An arginine on a helix near the target's N-terminus is the landmark of this site. It sits one turn from a tryptophan, and the following helix presents a threonine and a pair of valines among acidic side chains. The target is a DUF6455 domain-containing protein from Paracoccaceae, and the starting design was a helical minibinder of 94 residues.

Target sequence: MMGYVEAPKAWGLTRGMGRVVGVNLTDAVVEGWLTRGELADLVDRCQACGRSEDCTRWLAHVVRAEALPAFCPNKAGIESLVAR

Starting binder: SHHARREARRLLRRFERAVLRKFGASMSAMERQDLADAVHVGRVLIGLEGGARPAIRLIRRAIRDIARARTPEEATRVINRLRDEMLDEAVRHR

All the structures and effects described here were computed, and none was confirmed by experiment.

The binder faced the target with its second and fourth helices. On helix 2, Met30, Gln33, Asp34 and Asp37 gathered around that arginine, the target's Arg15, while His40, Val41 and Val44 met the target's Asp27, Thr26 and Val30, respectively. Helix 4 ran past the target's Tyr4, Val5, Trp11, Val29 and Arg36. Each mutant changed one binder residue and was compared with the template, meaning the best design up to that point.

V91A lowered predicted affinity. The binder's Val91, on helix 4, had only grazed the target's Val29, yet with alanine there the complex could not be modelled reliably. So light a contact does not explain the loss well, though valine's branched side chain may have helped close the edge of the interface.

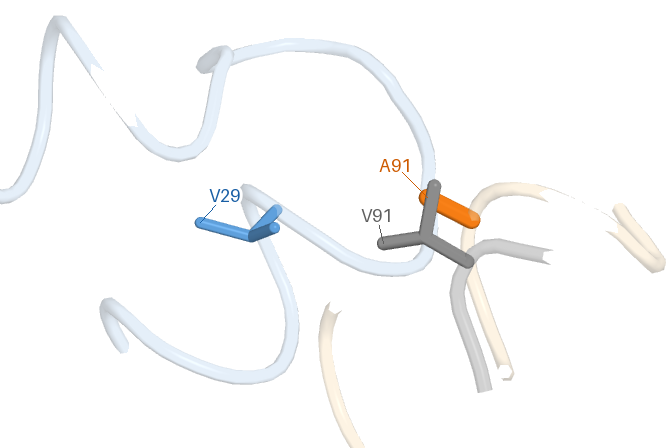
V91A beside the target's Val29, with the old side chain in gray, the new one in orange and target residues in blue. Only one of the repeated predictions is pictured each time, with dashes for its possible hydrogen bonds; the text goes by what most predictions agree on, which may be fewer bonds.

R94F had a negative predicted effect. Arg94, the binder's C-terminal residue, had rested against the target's Val30. Phenylalanine might seem a natural partner for valine, but the mutant's placement was uncertain. A long, flexible, charged side chain may suit this chain end better than a rigid ring.

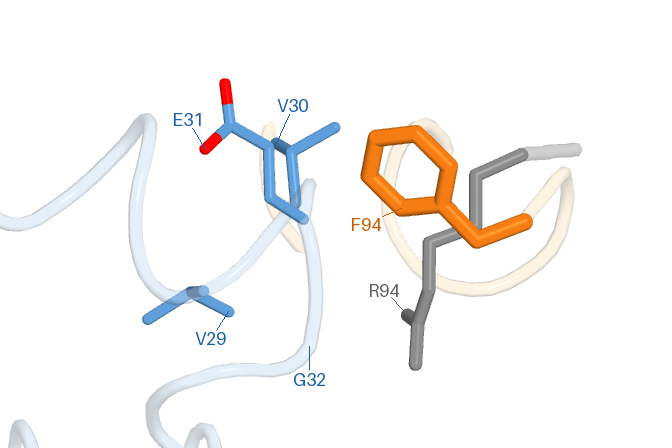
R94F laid onto the earlier design's pose, with the target's Val29, Val30, Glu31 and Gly32.

With D34E, predicted binding was weaker. Asp34 on helix 2 had formed a salt bridge with the target's Arg15, and the glutamate version found no dependable docking position. Since the charge was unchanged, the extra methylene probably put the carboxylate in a less useful place.

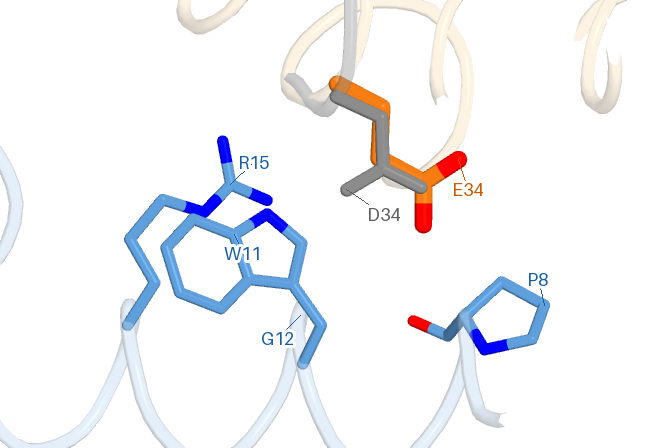
D34E with the target's Pro8, Trp11, Gly12 and Arg15.

D88S left predicted affinity about level. Asp88 on helix 4 had both leaned on the target's Arg36 and paired with its charge. Serine kept the contact without the salt bridge, and the binder's Asp84, one turn away, formed a bridge to Arg36 instead, which may have compensated. The starting design remained the template.

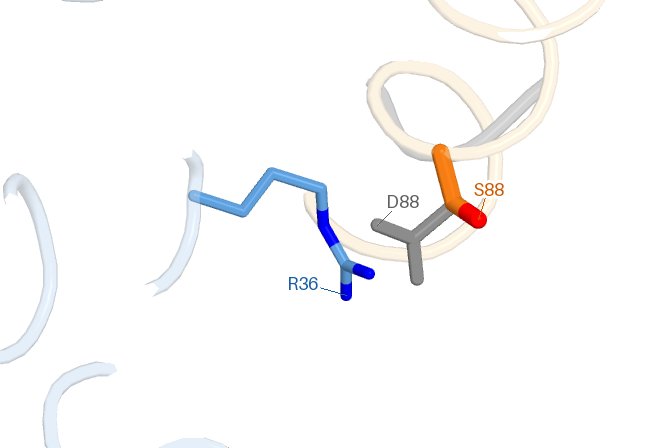
D88S next to the target's Arg36.

V44R produced a large predicted gain. Val44 on helix 2 had simply packed against the target's Val30. Arginine kept that contact and added salt bridges to the target's Asp27 and Glu31. Its hydrocarbon stem can cover a valine while its positive tip reaches the acids on either side, a likely reason for the improvement. Elsewhere, the binder's Asp84 picked up the target's Met2, and its Arg83 no longer sat close to the like charge of the target's Arg15. This mutant became the template.

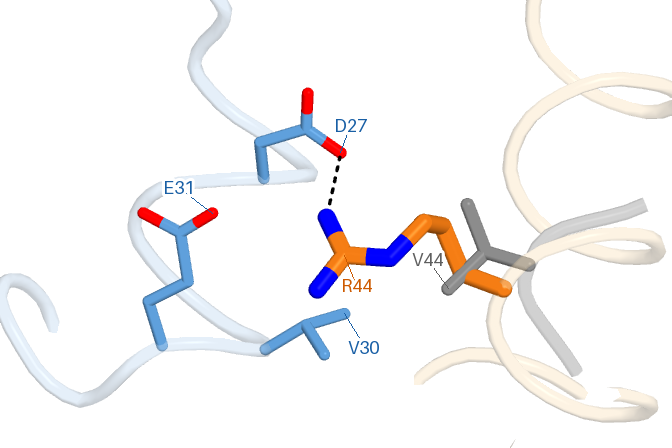
V44R with the target's Asp27, Val30 and Glu31.

R94Y made predicted affinity fall sharply. In the new template, Arg94 only brushed the target's Val29, Val30 and Gly32, but tyrosine left the binder without a convincing position on the target. As with phenylalanine, a ring seemed a poor substitute here, although those faint contacts do not account for the size of the drop.

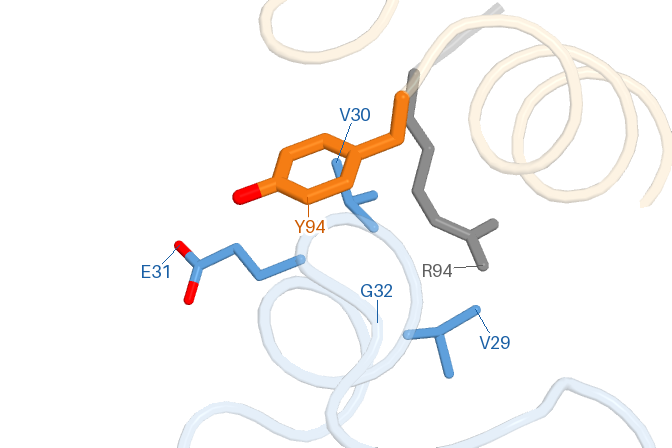
R94Y near the target's Val29, Val30, Glu31 and Gly32.

L87Y brought a large predicted loss. Leu87 on helix 4 had nestled against the target's Thr26 and Val29, a compact surface well matched to an aliphatic side chain. No trustworthy arrangement emerged for the mutant. Tyrosine is longer, flatter and polar at its tip, and it probably could not fit the same space.

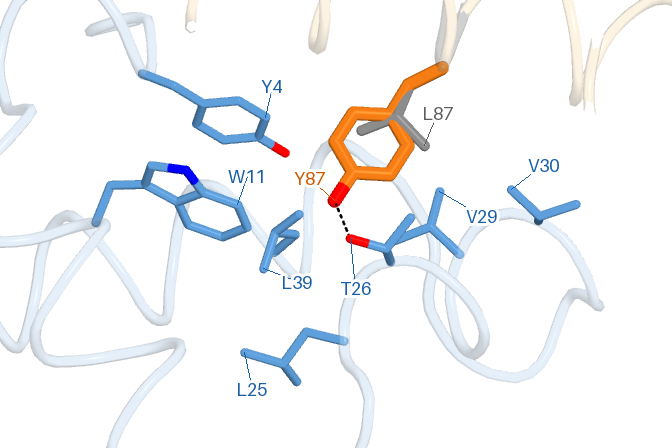
L87Y among the target's Tyr4, Trp11, Thr26, Val29 and neighboring residues.

For D37W, the predicted effect was strongly negative. Asp37 on helix 2 had lain against the target's Arg15 and hydrogen-bonded to its Thr26. Tryptophan removed the carboxylate and put the bulkiest side chain in its place, and the binding mode became unclear. Crowding, the loss of a polar partner, or both could have been responsible.

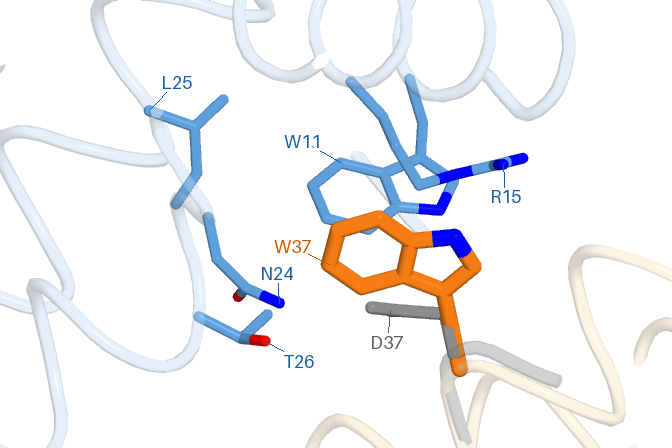
D37W with the target's Trp11, Arg15, Asn24, Leu25 and Thr26.

Q33N weakened predicted binding. Gln33 on helix 2 had packed against the target's Arg15, whereas asparagine, with the same amide on a shorter stem, hardly reached it. The position seemed to need glutamine's length.

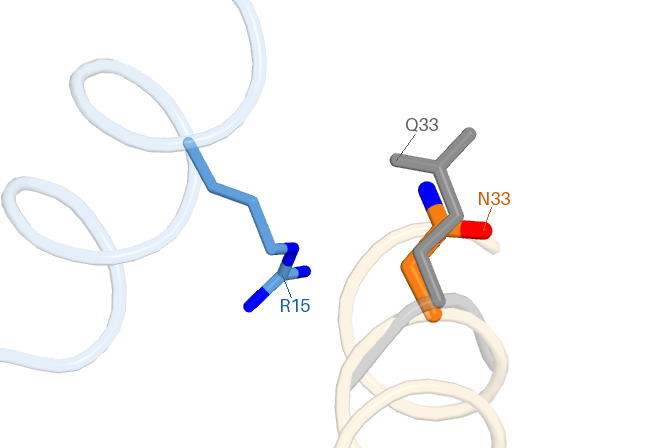
Q33N beside the target's Arg15.

R94N gave a predicted loss. Asparagine replaced the arginine's glancing contacts with a hydrogen bond to the backbone of the target's Val30, while the binder's Asp84 lost touch with the target's Met2. A new hydrogen bond was therefore no guarantee of a better design. Every substitution tried at position 94 had removed a positive charge near the target's Glu31, which may have mattered, though no salt bridge was seen there.

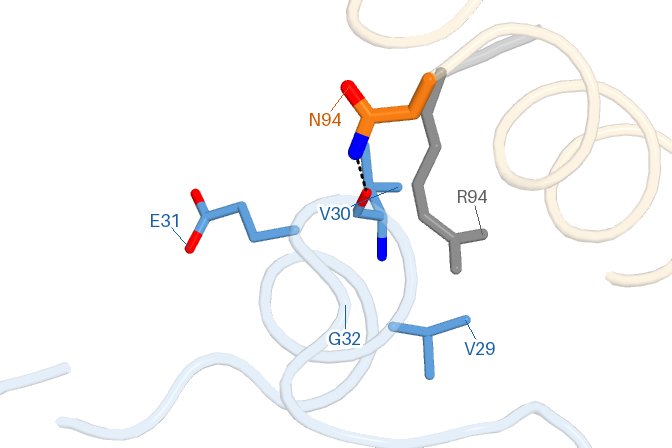
R94N with the target's Val29, Val30, Glu31 and Gly32.

D34E, now on the template carrying Arg44, again reduced predicted affinity. This time the model showed what changed. The salt bridge from Asp34 to the target's Arg15 disappeared, and glutamate merely skimmed the target's Pro8, Trp11 and Arg15. The contact between the binder's Asp84 and the target's Met2 also went. This supported the idea that the bridge depended on aspartate's shorter reach.

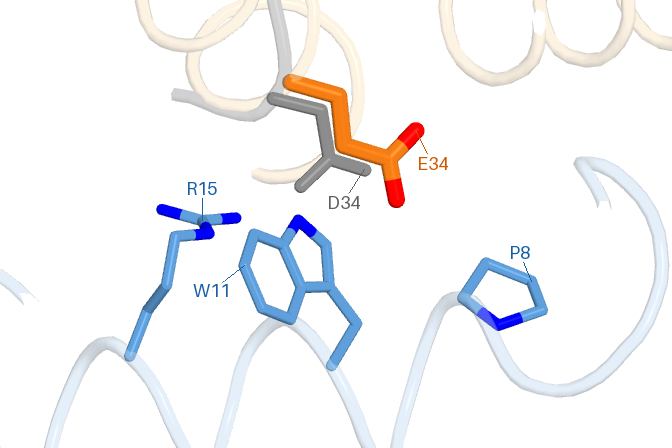
D34E near the target's Pro8, Trp11 and Arg15.

R77Y was roughly neutral for predicted binding. Arg77 on helix 4 had touched the target's Val5, and tyrosine did the same, suggesting that either side chain could supply this peripheral contact. The binder's Arg83 also moved back near the target's Arg15, without an evident net cost. The template stayed as it was.

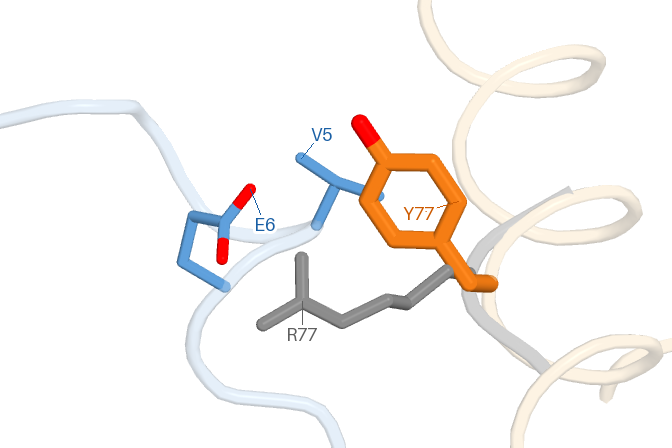
R77Y with the target's Val5 and Glu6.

V41Y caused a steep fall in predicted affinity. Val41 on helix 2 had sat against the target's Thr26, and with tyrosine the two proteins had no well-defined fit. Thr26 also bore the binder's Leu87, so there was probably too little room for a long, rigid ring.

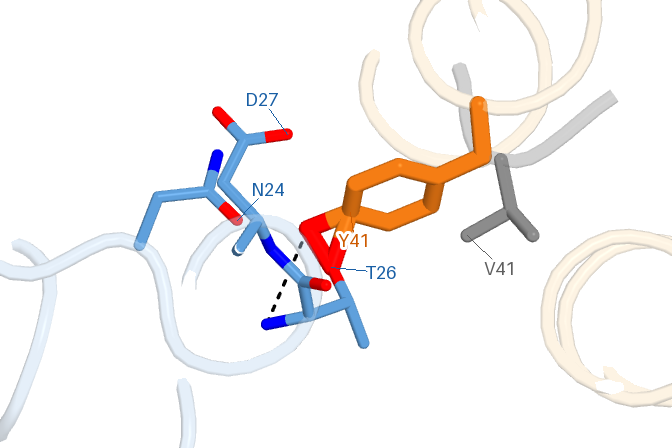
V41Y with the target's Asn24, Thr26 and Asp27.

V41L made predicted binding much stronger. Leucine packed against the target's Thr26 just as valine had. Around it, the binder's Asp37 gained a hydrogen bond to the target's Asn24 and its Arg94 gained one to the backbone of the target's Val29, while its Asp84 let go of the target's Met2. Leucine reaches a little farther than valine, bends more than tyrosine and favors helices, so it plausibly filled the space without overfilling it. V44R/V41L became the template.

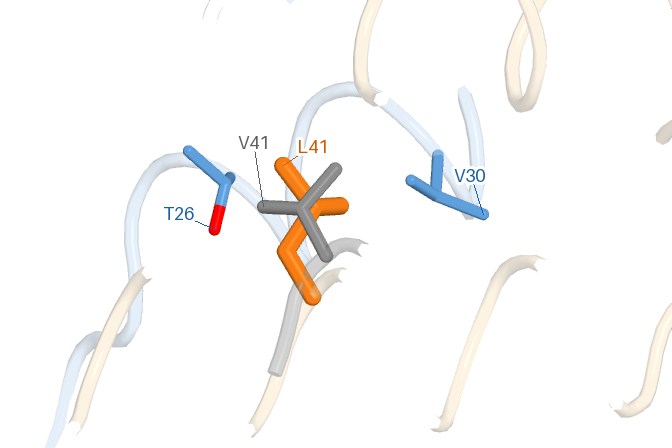
V41L against the target's Thr26 and Val30.

V39L had a negative effect on predicted affinity. Position 39 is on helix 2, but neither valine nor leucine held a steady contact with the target. The binder's Arg44 gained packing against the target's Asp27, and its Asp37 lost the hydrogen bond to the target's Asn24. Any cause was presumably indirect, perhaps a shift in how the binder's own helices fitted together.

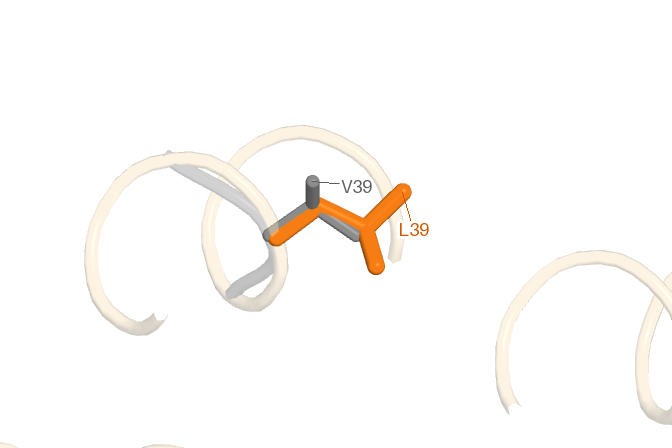
V39L, with no target residue close enough to be drawn.

With R83M, predicted affinity rose. Arg83 on helix 4 had packed against the target's Trp11, and methionine preserved that contact with a flexible, uncharged side chain well suited to an aromatic face. The binder's Asp37 gained salt bridges to the target's Arg15 and Arg19, and its Asn80 settled against Trp11. In exchange, the binder lost Met30's backbone hydrogen bond to Arg15, Asp37's bond to Asn24 and Leu87's contact with Arg36. Removing a positive charge from this arginine-rich neighborhood may have freed Asp37 to pair with the target, though several contacts shifted at once. The mutation joined the template.

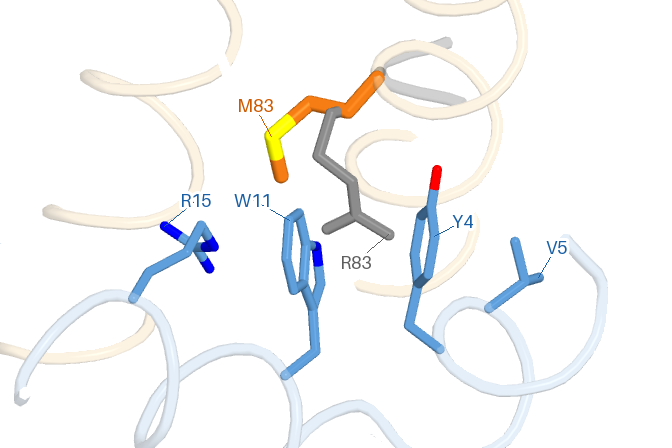
R83M with the target's Tyr4, Val5, Trp11 and Arg15.

R77V made little difference to predicted affinity. In this template Arg77 no longer kept a lasting contact with the target, and valine made none either. Together with the tyrosine result, this marked position 77 as tolerant. The mutation was not kept.

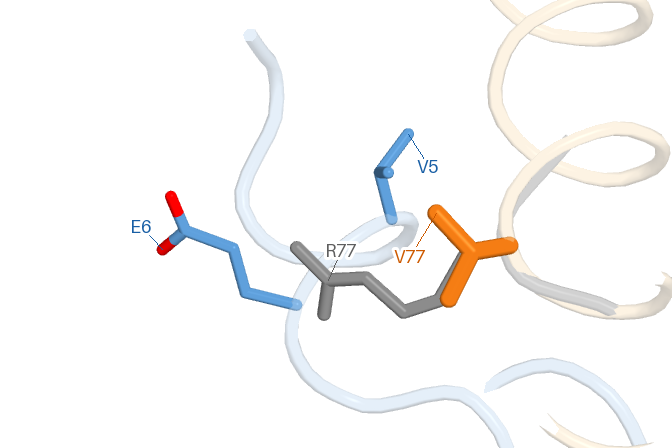
R77V near the target's Val5 and Glu6.

After R81M, predicted binding was essentially unchanged. Arg81 on helix 4 had been in slight contact with the target's Val5, whereas methionine packed against the target's Met1. Chain ends are often mobile, which may be why this new hydrophobic contact counted for little. The template kept its arginine.

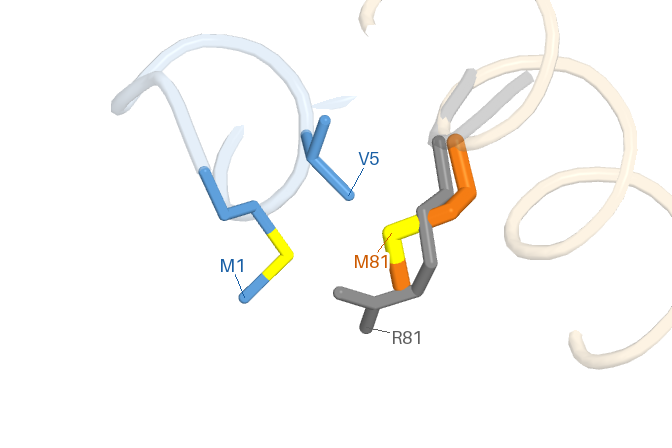
R81M with the target's Met1 and Val5.

D37E resulted in a predicted loss. Like Asp37, glutamate packed against the target's Arg15 and formed salt bridges with its Arg15 and Arg19, and the binder's Met83 even gained a contact with Arg15. The contacts alone do not explain the outcome. Glutamate may have paid more to hold its longer side chain in place, and both it and tryptophan were larger than the aspartate they replaced.

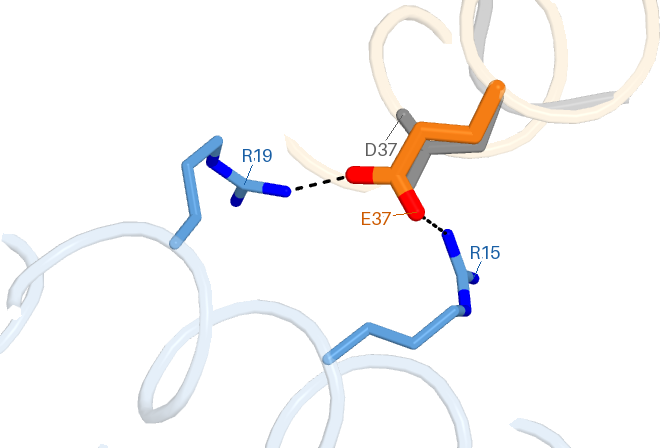
D37E with the target's Arg15 and Arg19.

The best design overall was V41L/V44R/R83M. Its predicted binding was much stronger than that of the starting design, and its interface was modelled with confidence.

Final binder: SHHARREARRLLRRFERAVLRKFGASMSAMERQDLADAVHLGRRLIGLEGGARPAIRLIRRAIRDIARARTPEEATRVINRLMDEMLDEAVRHR

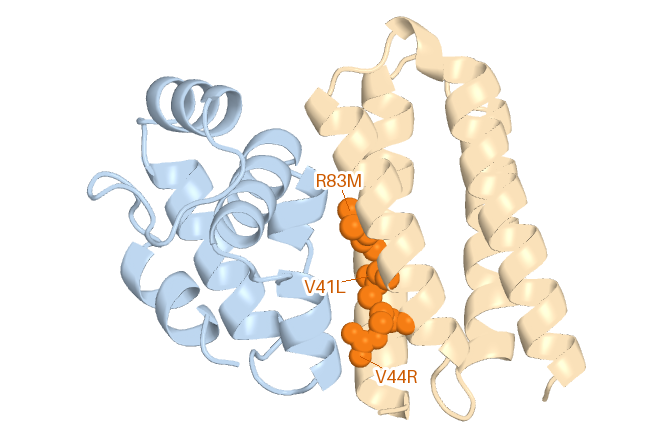
The final complex, with the target in pale blue, the binder in pale orange and the side chains changed from the start as orange spheres.

For this target, the predictions favor charges placed at the right distance. The target's Arg15 and Arg19 were best served by short aspartates at binder positions 34 and 37, with glutamine rather than asparagine alongside at 33. The target's Asp27 and Glu31 called for a long, positive side chain, which arginine at 44 supplied, while the binder's His40 also hydrogen-bonded to Asp27. The target's Arg36 paired with the binder's Asp84 and Asp88, although Asp88 could be given up when Asp84 took over.

Between these charged patches, the models favor medium-sized, nonaromatic hydrophobic residues: leucine at 41 and 87 around the target's Thr26 and Val29, and methionine at 83 against its Trp11. They also favor keeping the binder's Val39, Val91 and Arg94, despite their sparse or absent contacts, while positions 77 and 81 appeared to allow some freedom. The changes to avoid, on these predictions, are aromatic rings at the positions where they were costly (37, 41, 87 and 94) and lengthening either aspartate that faces Arg15.